Student: The target is the bacterial outer membrane lipoprotein carrier protein LolA: MRKCLWLLLALLPWPLLAGQITLAEVQRQLTAADARSARFEQERQISGLSQPLRSGGEILLVKGQGLWWQQLKPFPLTLTLTPTRMVQQLPGQSAQTLDNPQLLEFSNLMLALFDPSEAALASYFRHTLTSEGEEWILTLEPIRAPLDKVFATLVLTGSHELRSLAIHDRQGDVTLIRFSNWQLKPLPLSAEEQSRFDAH

The starting minibinder is: MDEISEDEKKMREYVEETLKIIAKRLSKKNGMSRKEWREAIRKILKSSPVYLVEFVFFYPFLEYLVEKEVEKE

Here is the predicted structure of the unmutated complex.
Amino acid sequence: MRKCLWLLLALLPWPLLAGQITLAEVQRQLTAADARSARFEQERQISGLSQPLRSGGEILLVKGQGLWWQQLKPFPLTLTLTPTRMVQQLPGQSAQTLDNPQLLEFSNLMLALFDPSEAALASYFRHTLTSEGEEWILTLEPIRAPLDKVFATLVLTGSHELRSLAIHDRQGDVTLIRFSNWQLKPLPLSAEEQSRFDAH
Amino acid sequence: MDEISEDEKKMREYVEETLKIIAKRLSKKNGMSRKEWREAIRKILKSSPVYLVEFVFFYPFLEYLVEKEVEKE
């Protein structure tokens, strides 16, 4: 007597074991290259405004060195973040090095978002990760003062690369940043690119 | 030469619009007027290089710092 029940079990779908994207896989996607650049478009929705505040520009991420963030619209603003300093360049002004401890904490938070390690994420955030197919959503909640008093959640989305970052603050405002045109940057960097990260 | 470049002018306008937004929101929360909040924020900005708070993450932090500075008084 053959048991037809065995054939029916073989027909059951296997979706419960199907590829949930792990945090390690997200980290691998975000840190796959030693250097990379992209465009960004930022939209900040502030309670009580009829129109969001918009900005846009370019970034350069260099593993082990930092993040260079160049706003081009609505006006030029350059920000270079390293683990030990923040350098700001405003229109009509000399570059300024900022090393206030609270600003360095924000610098290290940003570096943890864009060059994440498991230790850095765990140091700054509680996380939730969901995925469907190749698309993933990483939700971060800050656990360290003063950042946990300012930001409610940070939501990263991607598929093979970072596509968006949504920052929900405790005032109820949302900042949405969309990334595009990710490019691998060959090493060594040009002399000009490298000088952005060097100490002065 | 004291001419303000077009980029610097755009920056100043953006900062002023941002100050109005922050001041309006803070005046709804407590007894200081919009004008009083704008002056308090300008004082903090002159004493601190916080224009970068319009960058990605620091806008809500500027509002937090302004509230903390005013609470000291």

Tutor: Nothing here is measured; every structure and every effect on binding is a model's prediction.

Student: In the binder's loop, Tyr51 rests against target Leu90. Is Y51K an upgrade?

Tutor: No, it's predicted to be a sideways move, so the starting sequence remains the working design. Lys51 finds no lasting partner, which suggests the tyrosine's contact is dispensable.

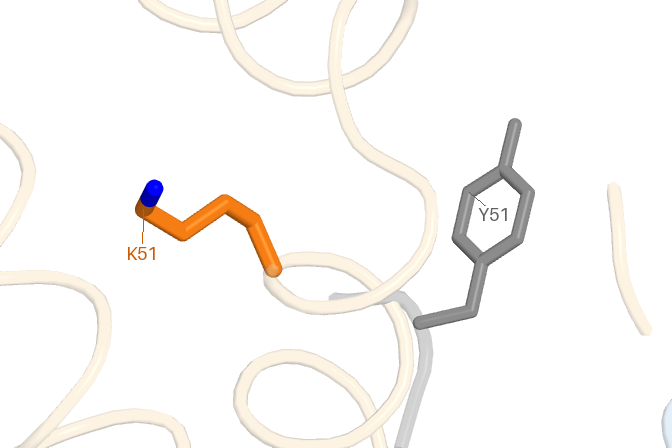
Y51K, with the old side chain gray and the new orange; target residues, blue in other close-ups, are too distant to appear. Dashes in these pictures mark polar contacts in a single prediction; the text follows the consensus of the predictions, so the two can differ.

Student: Loop residue Leu52 touches target Leu79, Gln88 and Leu98. Val56, in helix 3, meets target Trp69, Met110, Ile167 and Ile177, and its backbone bonds to Arg44. What's your verdict on L52Y+V56L: help or hindrance?

Tutor: Neither, by prediction. Tyr52 loses steady contact, while Leu56 keeps the backbone bond and moves to target Leu77. New contacts from binder Val53 and Phe57 may compensate.

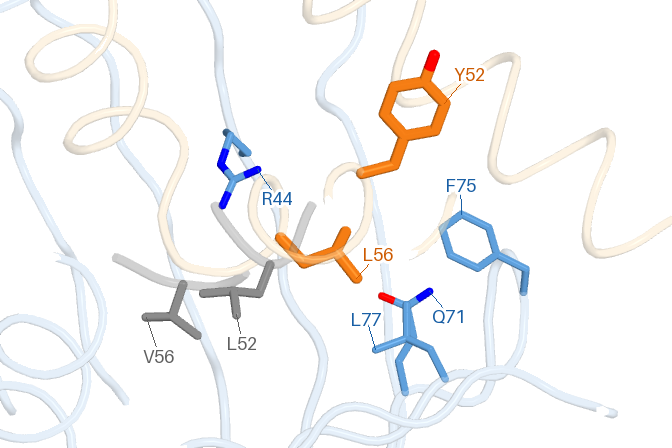
L52Y+V56L near target Arg44, Gln71, Phe75 and Leu77.

Student: Binder Pro49, Tyr51 and Glu63 touch target Leu98, Leu90 and Gln171, respectively. Is P49A+Y51V+E63T likely to hurt?

Tutor: No, the modelled interaction stays about the same. All three replacements only graze the target, so the original contacts probably contribute little.

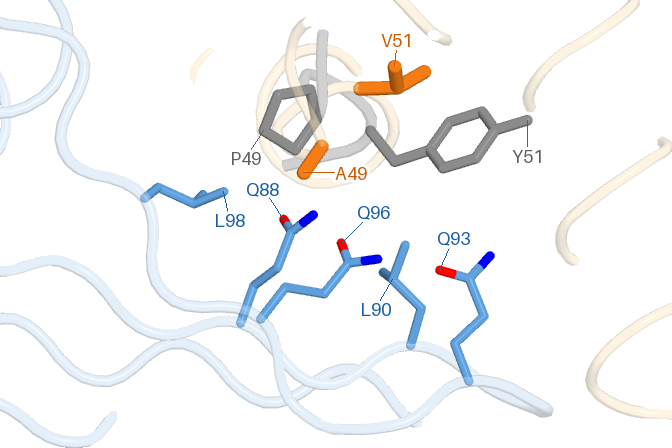
P49A and Y51V near target Gln88, Leu90 and Leu98.

Student: Binder Ile4 has no steady contact, and Val53 brushes target Arg44. Phe55 bonds to Arg44 through its backbone and lies against target Trp69, Leu79 and Met110. What does I4L+V53A+F55P do to binding?

Tutor: Predicted binding becomes stronger, and this becomes the working design. Ala53 meets target Leu77 and forms a backbone hydrogen bond with Gln88. Pro55 makes only light contact, and Leu4 nothing steady. Proline restricts the backbone and may favor a better-fitting loop, but the credit belongs to the set.

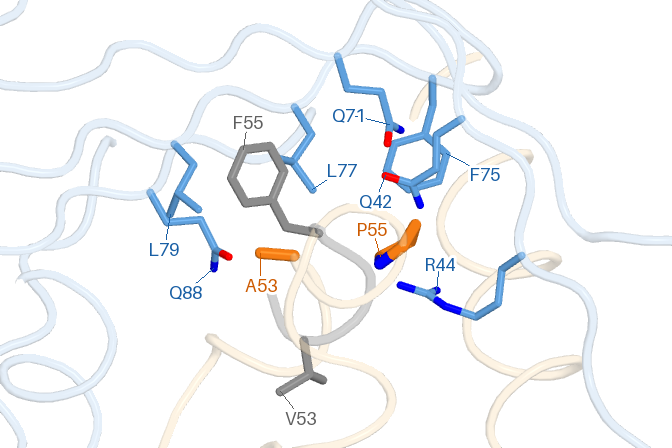
V53A and F55P near target Arg44, Leu77 and Gln88.

Student: Lys10, in helix 1, skims target Pro74 and Phe75. Phe58, in helix 3, sits against target Leu79, Met86 and Phe106. How does K10L+F58M affect the favorability of binding?

Tutor: It is essentially unaffected in the model. Leu10 settles against target Phe75, and Met58 retains Met86 and Phe106. A flexible hydrophobic side chain apparently can stand in for the ring.

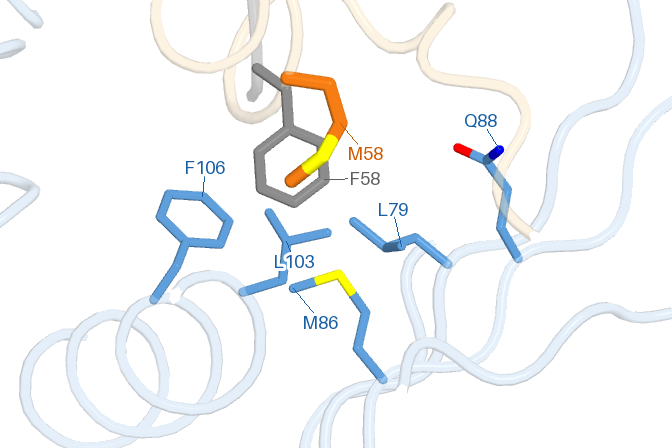
F58M among target Leu79, Met86 and Phe106.

Student: Binder Glu8 touches target Pro91 and Gly92, Val56 touches Trp69, and Phe57 touches Phe106 and Met110. Is E8L+V56E+F57Y an upgrade?

Tutor: No, it's a large predicted downgrade, with no reliable bound arrangement. Putting a charge and a hydroxyl into hydrophobic surroundings could be costly, since both must shed water, though no single substitution can be blamed.

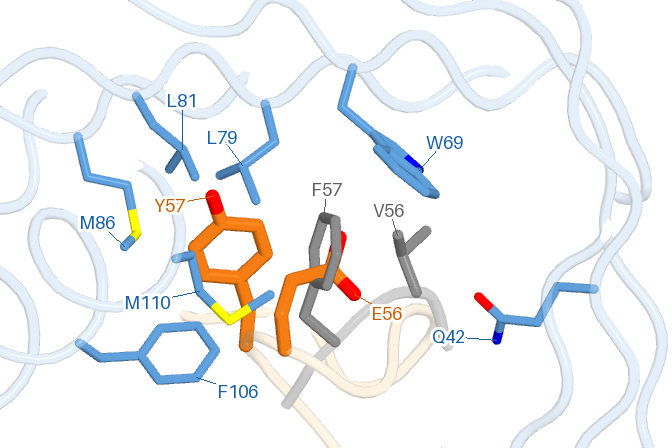
V56E and F57Y, overlaid on the earlier pose, near target Trp69, Phe106 and Met110.

Student: Asp7, in helix 1, lies against target Pro76 and Pro91. Is D7Y a help or a hindrance?

Tutor: A hindrance, the model says. Tyr7 keeps both prolines, adds target Phe75 and hydrogen-bonds to Pro76's backbone. However, binder Glu8 and Met11 lose their hold on target Pro91, so in this setting the ring may gain contact at its neighbors' expense.

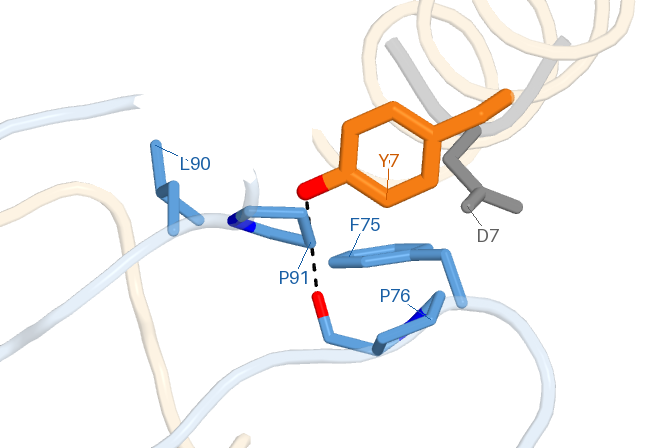
D7Y beside target Phe75, Pro76 and Pro91.

Student: Binder Lys10 grazes target Pro74 and Phe75, Val50 touches Leu98 and Leu103, and Phe61 touches Pro146 and Val150. Is K10R+V50S+F61W likely to hurt?

Tutor: No, the predicted interaction holds about level. Arg10 stays marginal, Ser50 trades target Leu103 for a backbone bond to Gln88, and Trp61 adds target Gln102 and Leu147. There seems to be room for the larger ring, without a net benefit.

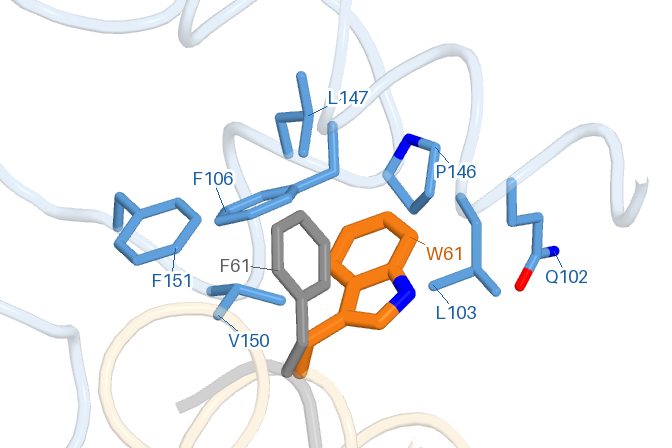
F61W near target Gln102, Pro146, Leu147 and Val150.

Student: Glu54, in the loop, has no steady partner in the working design. What consequence does E54M have?

Tutor: Binding is computed to become stronger, and we carry it forward. Met54 reaches target Leu79 and the binder shifts, bringing its Pro55 against target Leu77 and its Val50 backbone into a bond with Gln88. An oily side chain probably suits this leucine-lined surface better than an unpaired charge.

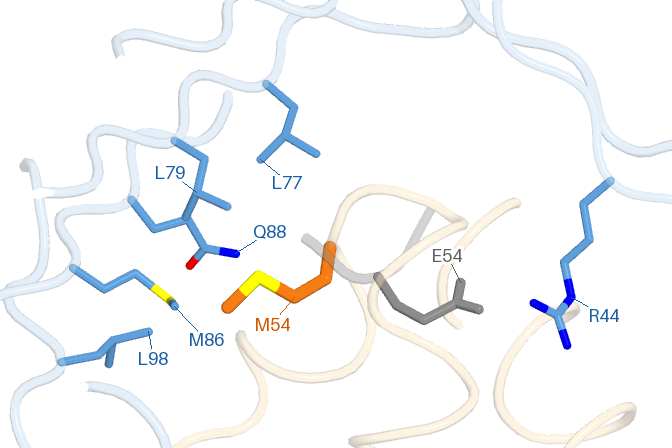
E54M near target Leu77, Leu79, Met86 and Gln88.

Student: Binder Pro49 now has no steady contact, while Tyr51 hydrogen-bonds to target Asn100 and touches Leu103. How does P49G+Y51K affect the favorability of binding?

Tutor: It goes up in the prediction, giving a new working design. Gly49 only brushes the target, but Lys51 lies along target Gln88 and Leu90 and takes over the backbone bond to Gln88. Y51K alone was neutral earlier, so the gain may depend on glycine's flexibility or the already remodelled loop.

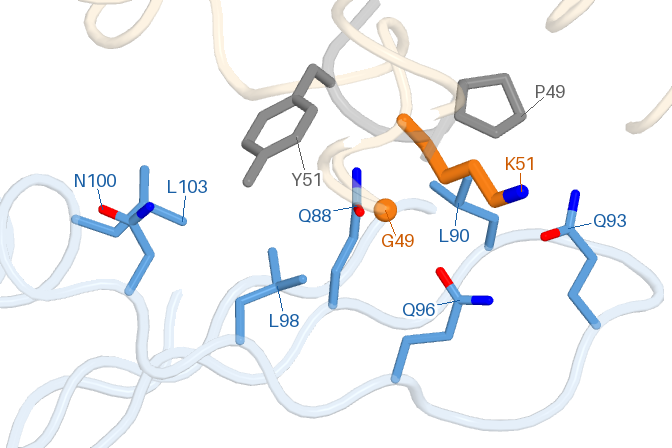
P49G+Y51K near target Gln88, Leu90 and Leu98.

Student: Binder Phe58 now nestles against target Met86, Leu103 and Phe106. Is F58W an upgrade?

Tutor: No, it's a predicted downgrade. Trp58 adds target Leu79 and Ser107, but binder Lys51 loses its bond to target Gln88, and Met54 loses contact there too. Since methionine was tolerated here, the extra bulk may be displacing the loop.

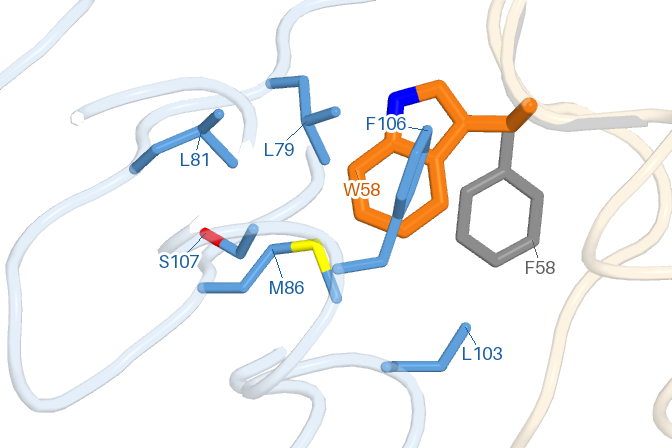
F58W among target Leu79, Met86, Leu103 and Phe106.

Student: Tyr59, in helix 3, only skims target Arg44. What's your verdict on Y59H?

Tutor: Neither help nor hindrance, as modelled. His59 skims the same arginine, suggesting a peripheral position. Binder Lys51's bond to target Gln88 disappears here too, so that loss alone need not weaken a design.

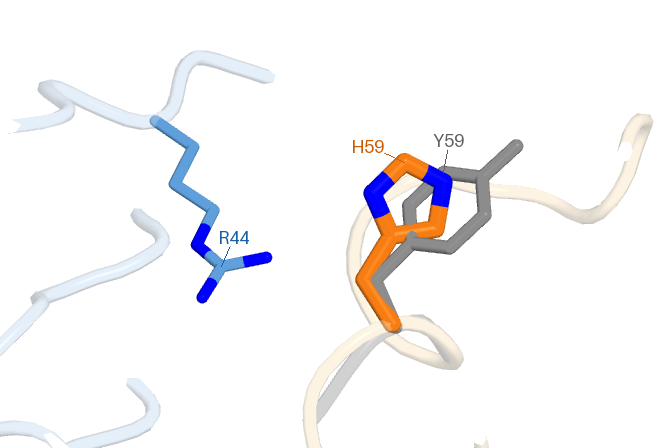
Y59H beside target Arg44.

Student: Binder Glu17 grazes target Leu49. In helix 3, Pro60 fits against target Arg44, Phe151 and Asp169, and Leu65 against Gln102. Is E17I+P60A+L65T likely to hurt?

Tutor: Yes, it's predicted to hurt. Ala60 retains only target Asp169, Ile17 and Thr65 make glancing contact, and binder Glu63 loses its salt bridge to target Arg44. Losing the proline's snug fit is a plausible cause, though it isn't isolated.

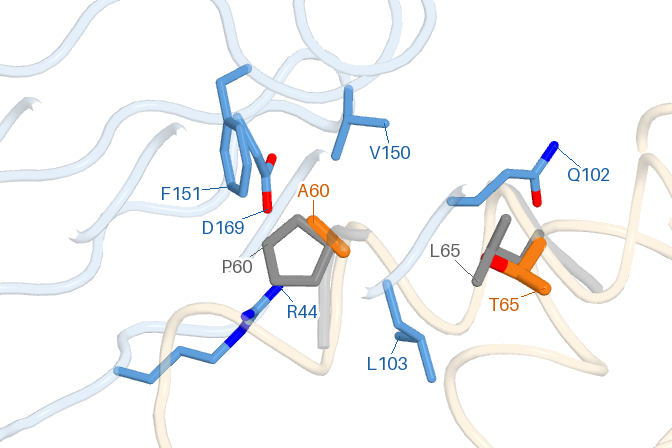
P60A and L65T near target Arg44, Gln102, Phe151 and Asp169.

Student: Along helix 1, Asp7 touches target Pro76 and Pro91, and Glu17 grazes Leu49. Arg25 touches target Gln171 and pairs with Asp173, close to the like-charged Arg44. What does D7Y+E17I+R25K do to binding?

Tutor: Predicted binding becomes stronger, and this is now the working design. Tyr7 rests on both prolines, Ile17 brushes target Leu53, and Lys25 keeps the salt bridge. Binder Leu4 gains target Pro91 and Gly92, and Ile21 gains Leu53, so the helix may sit better overall. D7Y alone hurt earlier; its effect seems to depend on context.

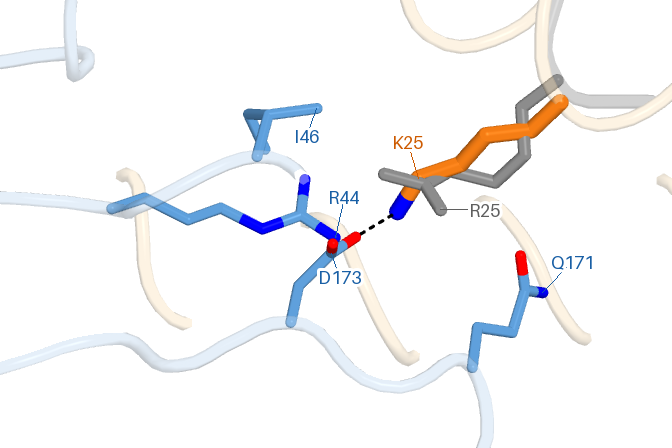
R25K near target Arg44, Gln171 and Asp173.

Student: Binder Tyr14 touches target Phe75, Lys25 pairs with Asp173, and Ser48, in helix 2, skims Leu98 and Leu103. How does Y14I+K25R+S48I affect the favorability of binding?

Tutor: It goes down in the model. Ile14 touches target Pro74 and Phe75, Arg25 keeps the bridge and regains Gln171, and Ile48 meets Asn100 and Leu103. Those contacts don't explain the decline, although binder Ile21 and Lys51 both lose some grip.

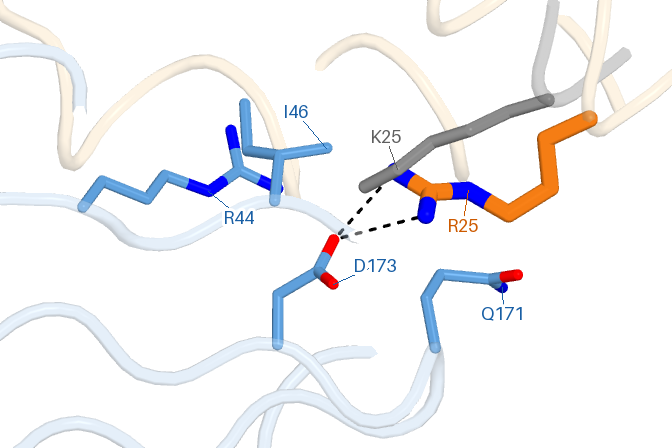
K25R near target Arg44, Gln171 and Asp173.

Student: Binder Val56 touches target Gln42 and Arg44. Phe57 lies against target Trp69, Phe106 and Met110, with a backbone bond to Gln42. Is V56A+F57E an upgrade?

Tutor: No, it's a large predicted downgrade. Ala56 keeps only target Gln42, while Glu57 sits against Trp69 and Ile177, without the backbone bond. A carboxylate among hydrophobic residues is the likely problem, though trimming the valine may contribute.

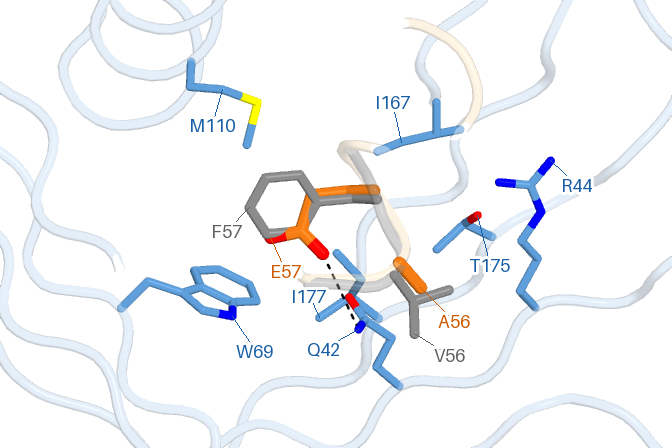
V56A+F57E near target Gln42, Trp69, Met110 and Ile177.

Student: Binder Val50 touches target Leu98 and Leu103, and Phe57 occupies that same hydrophobic pocket. Is V50F+F57L a help or a hindrance?

Tutor: A severe hindrance by prediction, with no trustworthy placement on the target. Leucine may underfill the pocket, or Phe50 may crowd the loop; the pair can't tell us which.

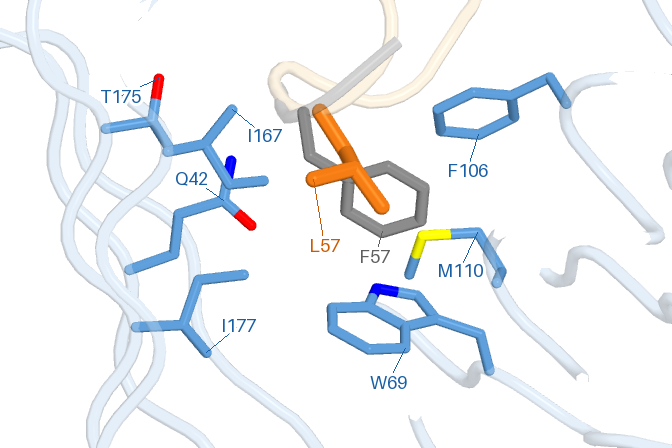
F57L near target Trp69, Phe106 and Met110.

Student: Binder Tyr7 rests on target Pro76 and Pro91, and Pro55 now sits against Trp69, Leu77 and Leu79. Is Y7I+P55M likely to hurt?

Tutor: Yes, it's predicted to hurt badly. Ile7 keeps only target Pro76, Met55 merely grazes Arg44, and the binder shifts position. The remodelled loop may rely on proline's rigidity, though the smaller side chain at position 7 could also matter.

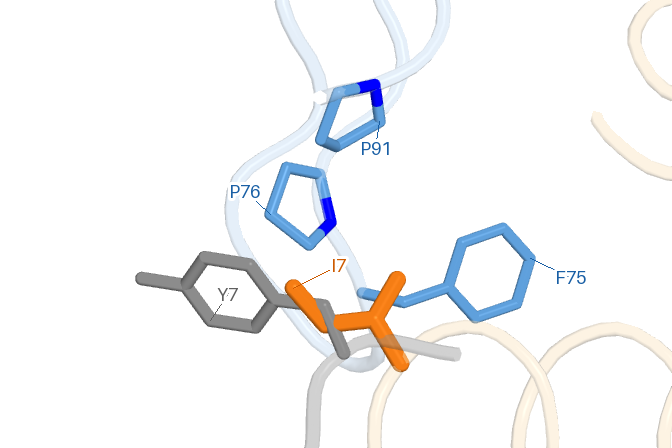
Y7I near target Phe75, Pro76 and Pro91.

Student: Which design comes out best overall?

Tutor: The one carrying I4L+D7Y+E17I+R25K+P49G+Y51K+V53A+E54M+F55P. It is predicted to bind far better than the start, with a confidently modelled interface.

Its sequence is: MDELSEYEKKMREYVEITLKIIAKKLSKKNGMSRKEWREAIRKILKSSGVKLAMPVFFYPFLEYLVEKEVEKE

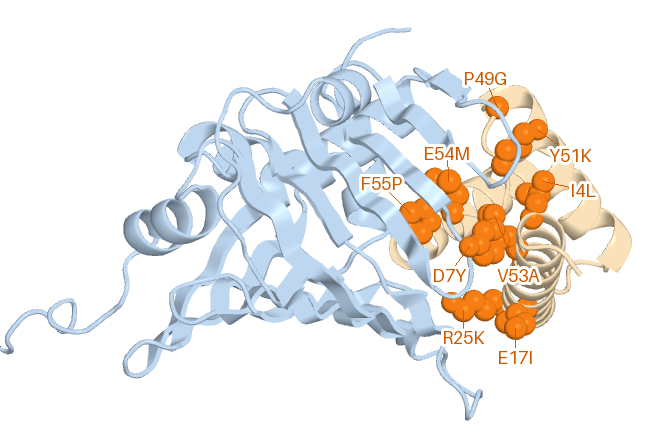
The final complex, with the target pale blue, the binder pale orange and side chains that differ from the start as orange spheres.

Student: What does this target want from a binder?

Tutor: The predictions favor a hydrophobic core supplied by the binder's loop and helix 3. Phe57 belongs against target Trp69, Phe106 and Met110; every design replacing it fares far worse, though always with other substitutions present. Position 58 suits phenylalanine or methionine, position 61 an aromatic ring near target Val150, and Pro60 fits beside target Phe151.

In the loop, they favor Met54 and Pro55 against target Leu79 and its neighbors, with small residues at 49 and 53, and backbone bonds from Lys51 and Ala53 to target Gln88. Helix 1 covers target Phe75, Pro76 and Pro91 with Leu4, Tyr7, Met11 and Tyr14. Salt bridges join binder Lys25 to target Asp173, and binder Glu63 to target Arg44.

They argue against acidic side chains at binder positions 54, 56 and 57, tryptophan at 58, and added bulk that gains local contact while unseating its neighbors.